# Shaping a nanobody against a DNA transformation protein

A phenylalanine sits in a loop of the target, a DNA transformation protein, and the starting nanobody gathers side chains from its framework and all three complementarity-determining regions (CDRs) around that ring.

Target sequence: MSVSNDFLEYILDQFSAWDDVSTQRMFGGAGLYRHGKMFGLVFDDVAYLKVDETNRGKYEESGSSPFKPFPERPTSVSYFEIPADILEDPEELIEWSAESLSIQQKRK

Starting nanobody: EVQLVESGGGLVQPGRSLTLSCAASGFTISYELMGWYRQAPGKQRELVAAIFGDTTRYADSVKGRFTISRDNAKNSIYLQMNSLRPEDTALYYCAALDFSRGRYYWGQGTQVTVSS

Computed backbone of the complex, before any changes:
Amino acid sequence: MSVSNDFLEYILDQFSAWDDVSTQRMFGGAGLYRHGKMFGLVFDDVAYLKVDETNRGKYEESGSSPFKPFPERPTSVSYFEIPADILEDPEELIEWSAESLSIQQKRK
Amino acid sequence: EVQLVESGGGLVQPGRSLTLSCAASGFTISYELMGWYRQAPGKQRELVAAIFGDTTRYADSVKGRFTISRDNAKNSIYLQMNSLRPEDTALYYCAALDFSRGRYYWGQGTQVTVSS
Repeated sequence: MSVSNDFLEYILDQFSAWDDVSTQRMFGGAGLYRHGKMFGLVFDDVAYLKVDETNRGKYEESGSSPFKPFPERPTSVSYFEIPADILEDPEELIEWSAESLSIQQKRK
Repeated sequence: EVQLVESGGGLVQPGRSLTLSCAASGFTISYELMGWYRQAPGKQRELVAAIFGDTTRYADSVKGRFTISRDNAKNSIYLQMNSLRPEDTALYYCAALDFSRGRYYWGQGTQVTVSS
């Protein structure tokens, strides 16, 4: 139950053009935060972004799986795996992450 | 307001058992990732056990001795600590991750002291 320092460093490097991104380790993974809101998370060296009905379609079209903290359970949360081509493209990554942050900012 | 309230700590002799309780209010625990951390004097806070749904995970140092459980009707989690050792002495914190709000919550902690 862990996330590697190398993977977190990679994730933060991909966000270098987007200010105020930080991580906080929790429950063996890490939350991805901006402006005090968690917009994504990392678990078992897989990165995920917050999703709702407004952005779910493109994740599903990419074949991304929802986050399941324990893979053998059907229960999931509203975070979806970042497609590899998006994660590797910082401009696209920031665009998709800004959507996720906006979803969290609407919540109280 | 979200609150996590721990109880059940105390002074016990090595080899004895304690049960810690954490009662949650302000959210429903059945869909959240929850767990127990501990912090010994002069050390960093470390994860002890976590629960999500019916699935549990433990730090290597406590496997086979500690058991985390959840009672959804009481909106509470528990940590059964058996075969306690002096190195288990720490302030034990209940913690929760509310995925919906993207917020991490801590209790105030309950002290466990294992000493002769």

All structures and binding outcomes here are computed, and none has been measured. Numbering runs sequentially along each chain and follows no antibody scheme. Every substitution is made in the binder, and each variant is compared with the best design so far.

## R57L

Arg57 in CDR2 lies against target Met1 and Phe43. If R57L is introduced, binding is predicted to weaken. The variant has no reliable pose, so the cause is uncertain, though leucine lacks arginine's reach and charge.

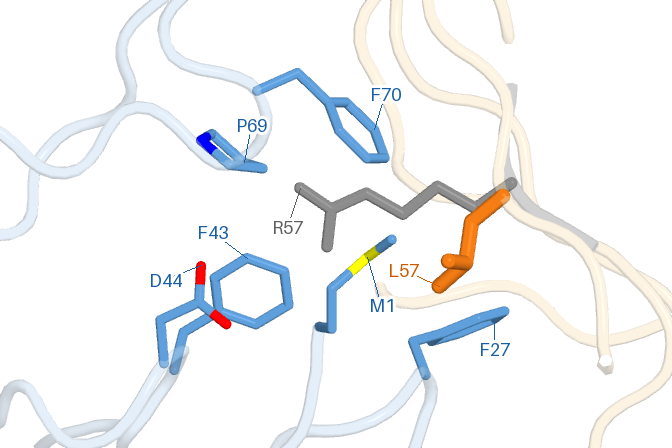
R57L near target Met1, Phe43 and Phe70, with the old side chain gray, the new one orange and target residues blue. In every panel, a dashed line is a polar contact in that particular model; the description keeps to bonds found in a majority of the models.

## L97F

Leu97 in CDR3 contacts target Met26, Phe27 and Met38. L97F is predicted to be detrimental. Phenylalanine meets the same partners, so contacts alone do not explain the loss; a rigid ring may fit less comfortably.

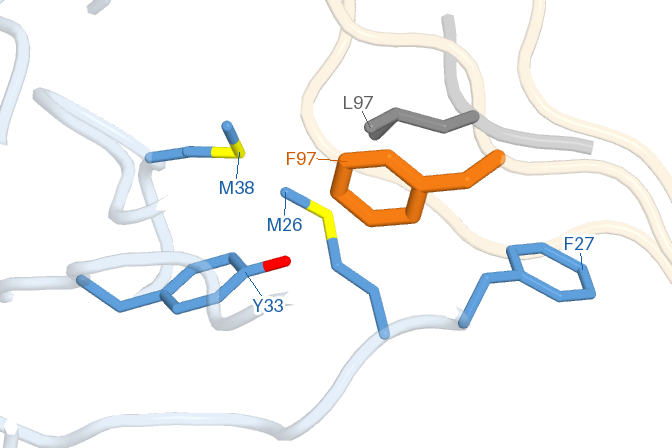
L97F beside target Met26, Phe27 and Met38.

## F52S/R57Y

In CDR2, Phe52 rests on target Pro69 and Phe70, and Arg57 on Met1 and Phe43. According to the model, F52S/R57Y likely diminishes binding. No dependable pose emerges. Losing the ring at 52 plausibly costs nonpolar packing, but either substitution could be responsible.

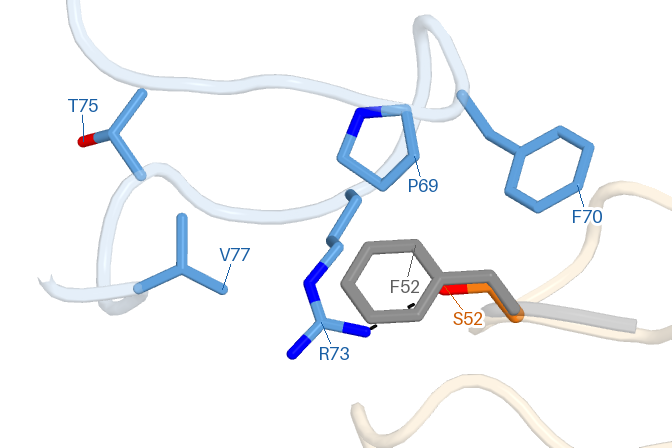
F52S near target Pro69, Phe70 and Val77.

## L33W

Leu33 in CDR1 presses against target Phe27. With L33W, binding is expected to weaken. The complex cannot be placed with confidence, perhaps because tryptophan is too bulky for this spot.

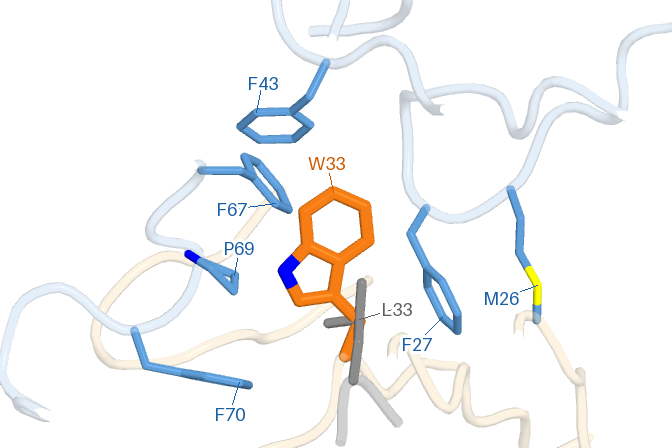
L33W near target Phe27, Phe43 and Phe70.

## T55G

Thr55 in CDR2 has no consistent target contact. T55G is predicted to be beneficial and is carried forward. Gly55 only grazes target Phe70 and Arg73, but binder Arg57 gains a salt bridge to Glu72 and binder Leu33 reaches Phe70. Binder Tyr104 trades packing on Phe27 for a hydrogen bond to Gln24. Glycine's backbone freedom may let CDR2 settle against the target.

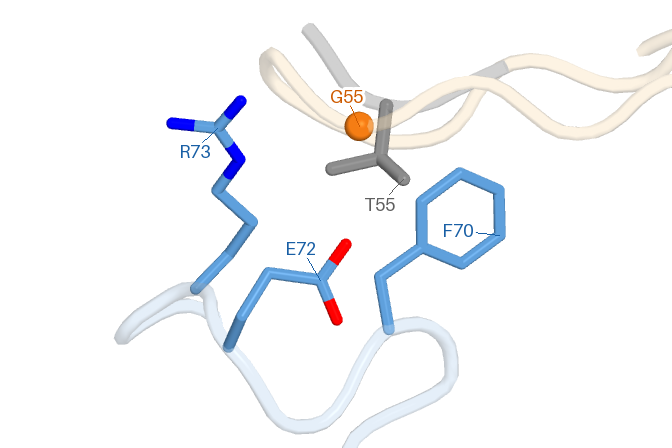
T55G beside target Phe70, Glu72 and Arg73.

## L97M/S100N

In CDR3, Leu97 now touches target Phe27 and Met38, while the Ser100 backbone hydrogen-bonds to target Arg107. The model suggests that L97M/S100N has little effect, and it is not kept. Those contacts persist, and Asn100 adds a hydrogen bond to target Lys50, which may merely replace one with water.

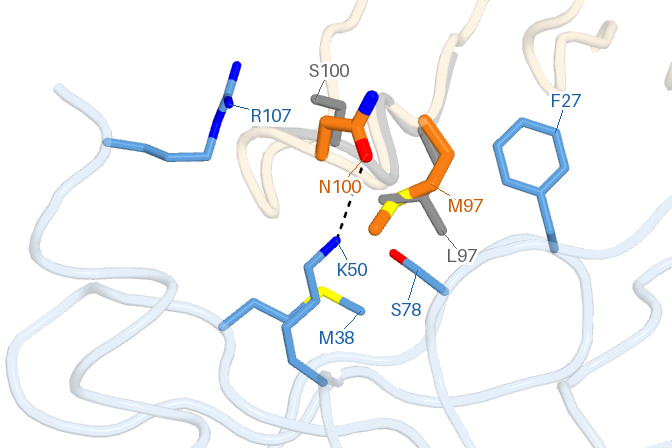
L97M/S100N with target Phe27, Met38, Lys50 and Arg107.

## A96K

Ala96 in CDR3 lightly brushes target Phe27. If A96K is introduced, predicted binding weakens greatly. No reliable pose results; a long, charged side chain may disturb the base of the loop.

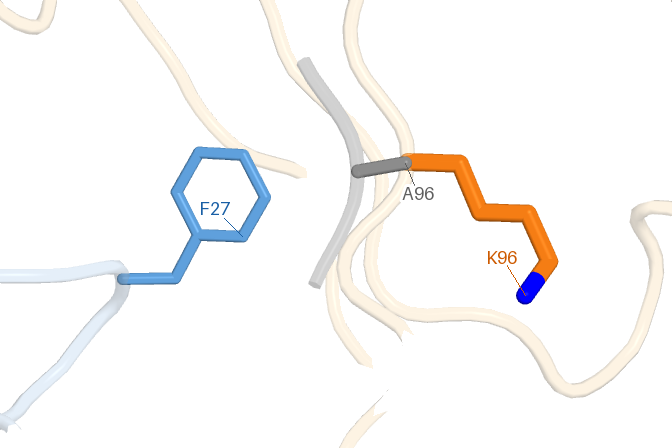
A96K near target Phe27.

## T56V/S100D

Thr56 in CDR2 skims target Phe70, and Ser100 bonds through its backbone to target Arg107. T56V/S100D is predicted to be about neutral and is set aside. Both contacts remain and Asp100 forms a salt bridge with target Lys50, while binder Leu33 loses Phe70. Again, a polar link to Lys50 brings no evident net gain.

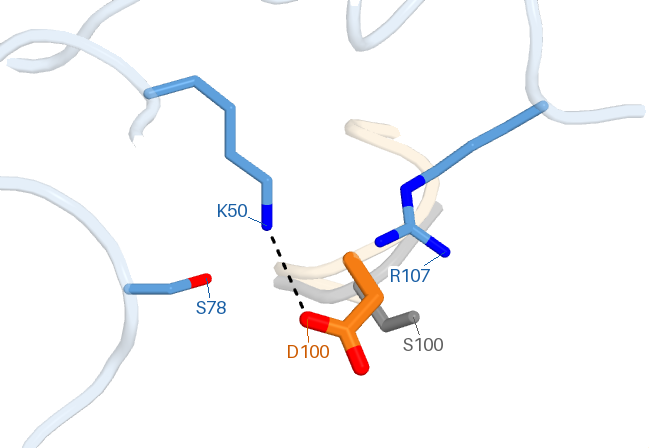
S100D with target Lys50, Ser78 and Arg107.

## D54G/R57E

In CDR2, the Asp54 backbone hydrogen-bonds to target Arg73, while Arg57 lies on Phe70 and pairs with Glu72. By the model's estimate, D54G/R57E sharply diminishes binding. The pose is uncertain. Glu57 would plausibly repel target Glu72, although D54G may contribute.

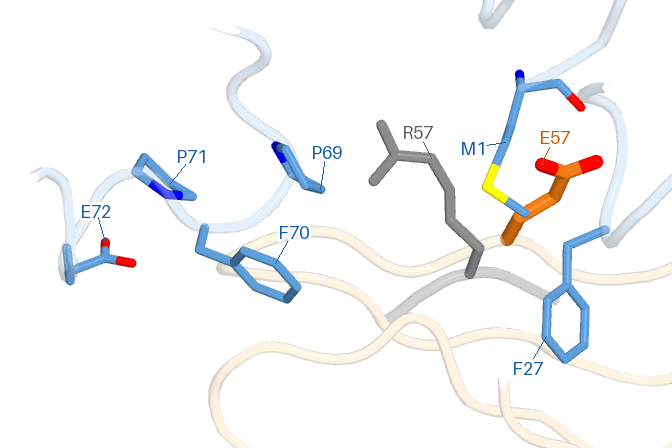
R57E near target Phe70, Pro71 and Glu72.

## D98V/R103G

Neither Asp98 nor Arg103 in CDR3 holds a steady target contact. With D98V/R103G, binding is expected to improve, and both substitutions are kept. Val98 still has no stable partner, and Gly103 just grazes target Tyr33 and Met38. Elsewhere, binder Asp54 gains a salt bridge to Arg73, and binder Ala95 and Leu97 reach Phe27 and Phe43, respectively. The benefit seems indirect, perhaps through a reshaped CDR3.

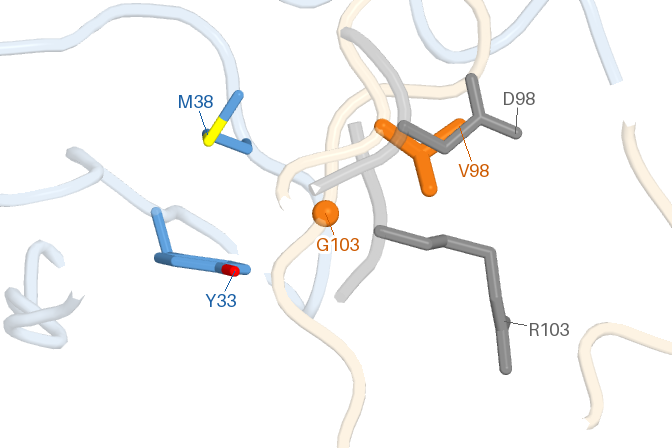
D98V/R103G with target Tyr33 and Met38.

## F99Y/Y104F

Phe99 in CDR3 nestles among target Leu41, Phe67, Pro69, Val77 and Tyr79. Binder Tyr104 contacts Gln24, Arg25, Met26, Gly31 and Met38, hydrogen-bonding to the Met26 and Gly31 backbones. F99Y/Y104F is predicted to be detrimental. Tyr99 keeps the same partners, whereas Phe104 loses those hydrogen bonds and packs only against Gln24 and Met26. Either that loss or a hydroxyl in the nonpolar patch around 99 could be the cause.

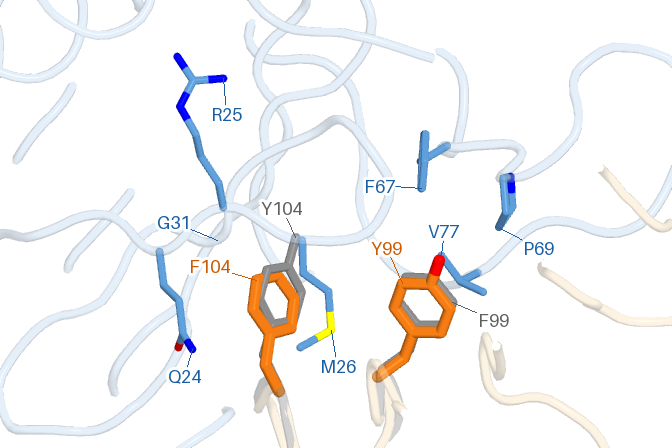
F99Y/Y104F with target Gln24, Met26, Gly31, Phe67 and Val77.

## Y104I

Tyr104 still lies across the target strands around Met26 and Gly31, its backbone bonded to target Tyr33. The model indicates that Y104I greatly enhances binding, and it is carried forward. Ile104 keeps the Tyr33 bond and packs against Gln24 and Met26, while binder Asp54 loses its salt bridge and Ala95 leaves Phe27. These thinner contacts do not explain the gain; a compact, branched side chain may sit with less strain.

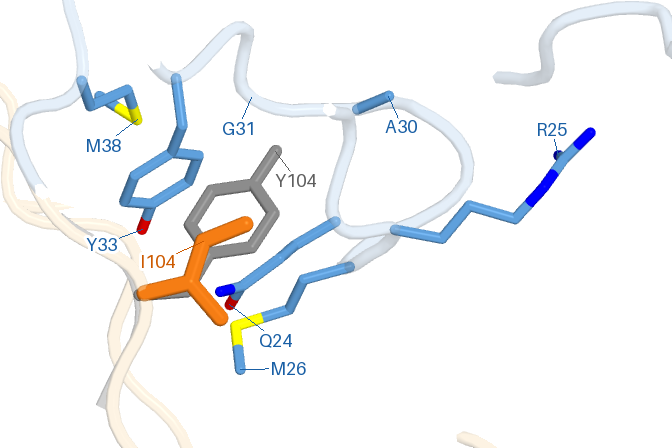
Y104I beside target Gln24, Met26 and Tyr33.

## G103R

Gly103 makes only glancing contact with target Tyr33 and Met38. If G103R restores the arginine, predicted binding falls steeply. Arg103 finds no steady partner. Binder Gly102 gains a backbone bond to Met38, but Leu97 shifts from target Leu41 and Phe43 to Met26, which Ala95 loses. This reversal isolates the value of Gly103, which probably permits a favorable loop shape.

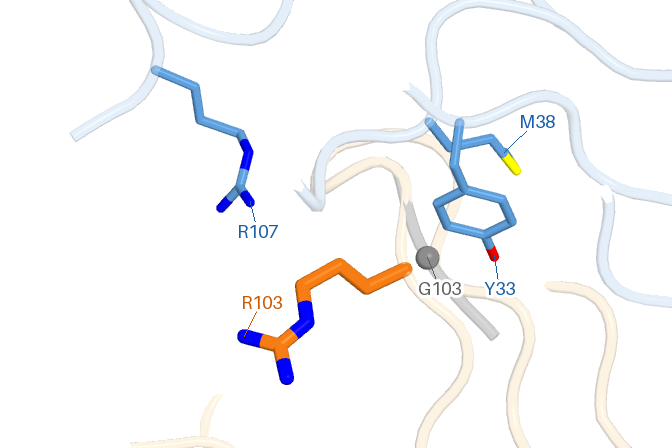
G103R near target Tyr33, Met38 and Arg107.

## R57S/I104F

Arg57 engages target Phe70 and Glu72, and Ile104 engages Gln24, Met26 and Tyr33. R57S/I104F is predicted to be strongly detrimental. Ser57 retains Phe70 without the salt bridge, and Phe104 adds Gly31 but loses the Tyr33 bond. Binder Leu33, Tyr37 and Ala95 also lose packing. Both substitutions may contribute.

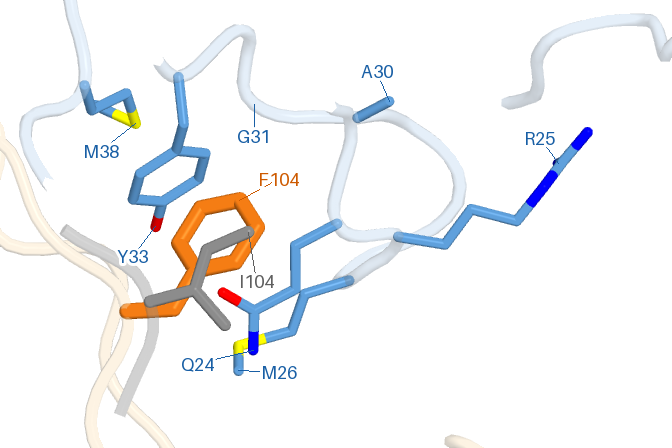
I104F beside target Gln24, Met26 and Gly31.

## A95V/G102I

In CDR3, Ala95 touches target Met26, while Gly102 skims target Met38, Tyr79 and Gln104. In the model, A95V/G102I greatly diminishes binding. Val95 switches to Phe27, Ile102 packs against target Met38, Gln104 and Arg107, and binder Ile104 adds packing on Tyr33. However, binder Tyr37 stops packing on Phe27, and Phe99 loses its backbone bond to Tyr79. The extra bulk seems to displace more useful interactions.

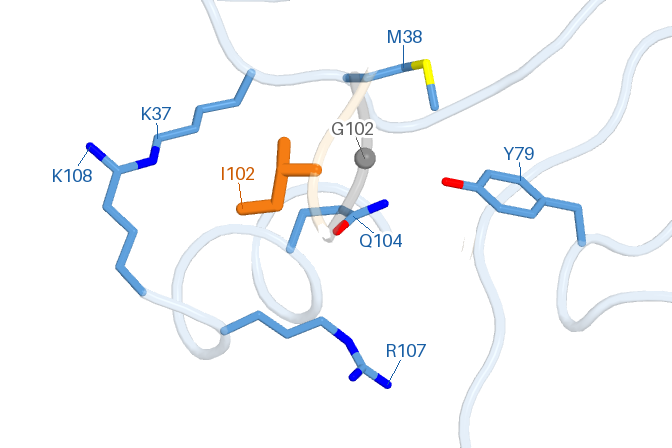
G102I among target Met38, Gln104 and Arg107.

## G35N/R57L

Gly35 in CDR1 just reaches target Phe27, and Arg57 holds Phe70 and Glu72. With G35N/R57L, binding is expected to weaken greatly. There is no trustworthy pose. Leucine cannot form the salt bridge, and asparagine may crowd Phe27.

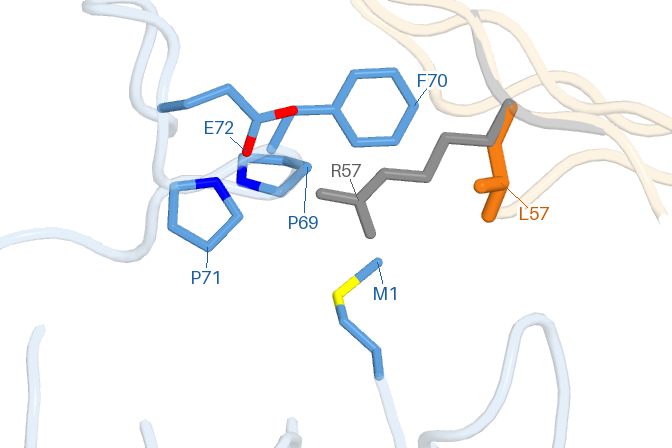
R57L, with the variant laid onto the earlier design's pose, near target Phe70 and Glu72.

## F99L

Phe99 spans target Leu41, Phe67, Pro69, Val77 and Tyr79. F99L is predicted to be highly detrimental. Leu99 retains only Val77 and Tyr79, including the backbone bond, and binder Leu97 loses Leu41. Leucine is hydrophobic but appears too small to cover this patch.

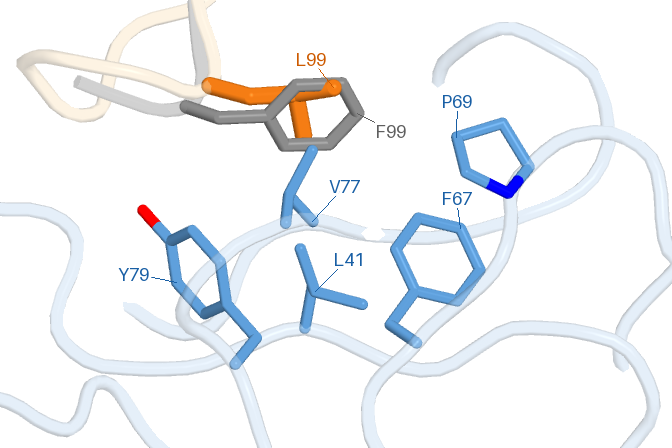
F99L among target Leu41, Phe67, Pro69, Val77 and Tyr79.

## L97F/I104Y

Leu97 contacts target Phe27, Met38, Leu41 and Phe43, while Ile104 lies against Gln24 and Met26. The model suggests that L97F/I104Y severely diminishes binding. Phe97 adds target Met26 and Ala30. Tyr104 hydrogen-bonds to Gln24 and packs against Tyr33, but loses its backbone bond there. The broader contact does not explain the decline, although each ring also fared worse than its aliphatic counterpart when compared alone.

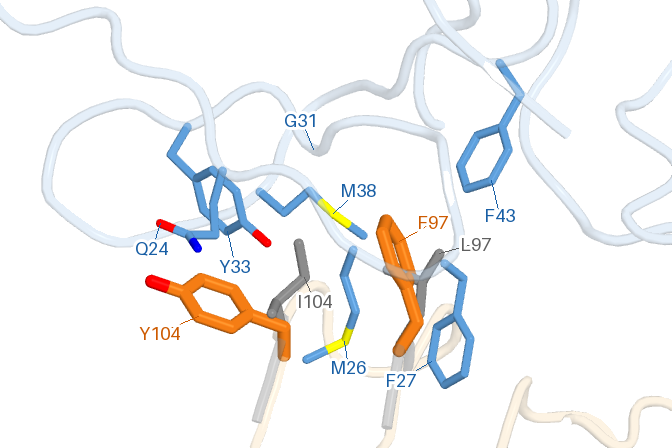
L97F/I104Y with target Gln24, Met26, Phe27, Tyr33 and Phe43.

## T55G/D98V/R103G/Y104I

The best design overall carries these substitutions and is predicted to bind far better than the start, with a confidently modelled interface.

Final sequence: EVQLVESGGGLVQPGRSLTLSCAASGFTISYELMGWYRQAPGKQRELVAAIFGDGTRYADSVKGRFTISRDNAKNSIYLQMNSLRPEDTALYYCAALVFSRGGIYWGQGTQVTVSS

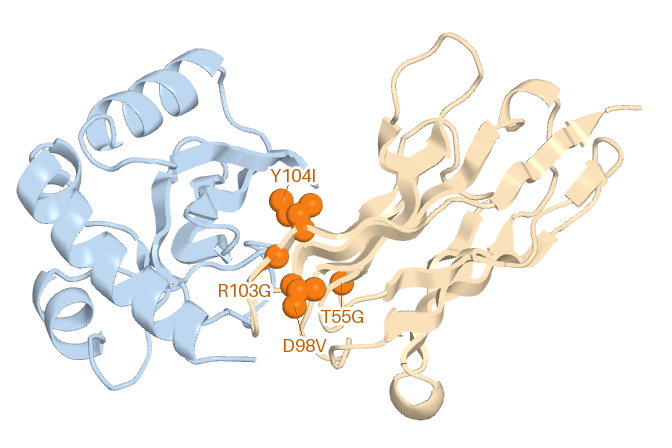
The whole final complex, with the target pale blue, the binder pale orange and side chains that differ from the start as orange spheres.

## What the predictions favor

The predictions favor a close enclosure of target Phe27 by binder Leu33, Tyr37, Leu47, Ala50 and Leu97, with Tyr37 hydrogen-bonding to its backbone. Binder Ala95, Ile104 and Trp106 cover the neighboring Met26. Aliphatic side chains suit positions 97 and 104, whereas 99 favors phenylalanine across the patch around target Leu41 and Phe67. In CDR2, Phe52 rests on target Pro69 and Phe70, and arginine at 57 supplies a positive charge for Glu72. Glycine is favored at 55 and 103, probably because it helps neighboring residues settle.

The predictions argue against larger rings at 33, 97 and 104, and against shrinking Phe99, placing lysine at 96 or replacing Arg57. Added bulk at 35, 95 and 102 is also suspect, though seen only in paired substitutions. Position 100 tolerates asparagine or aspartate without evident benefit. Against this target, modelled binding appears to depend more on side-chain fit and loop shape than on accumulating contacts.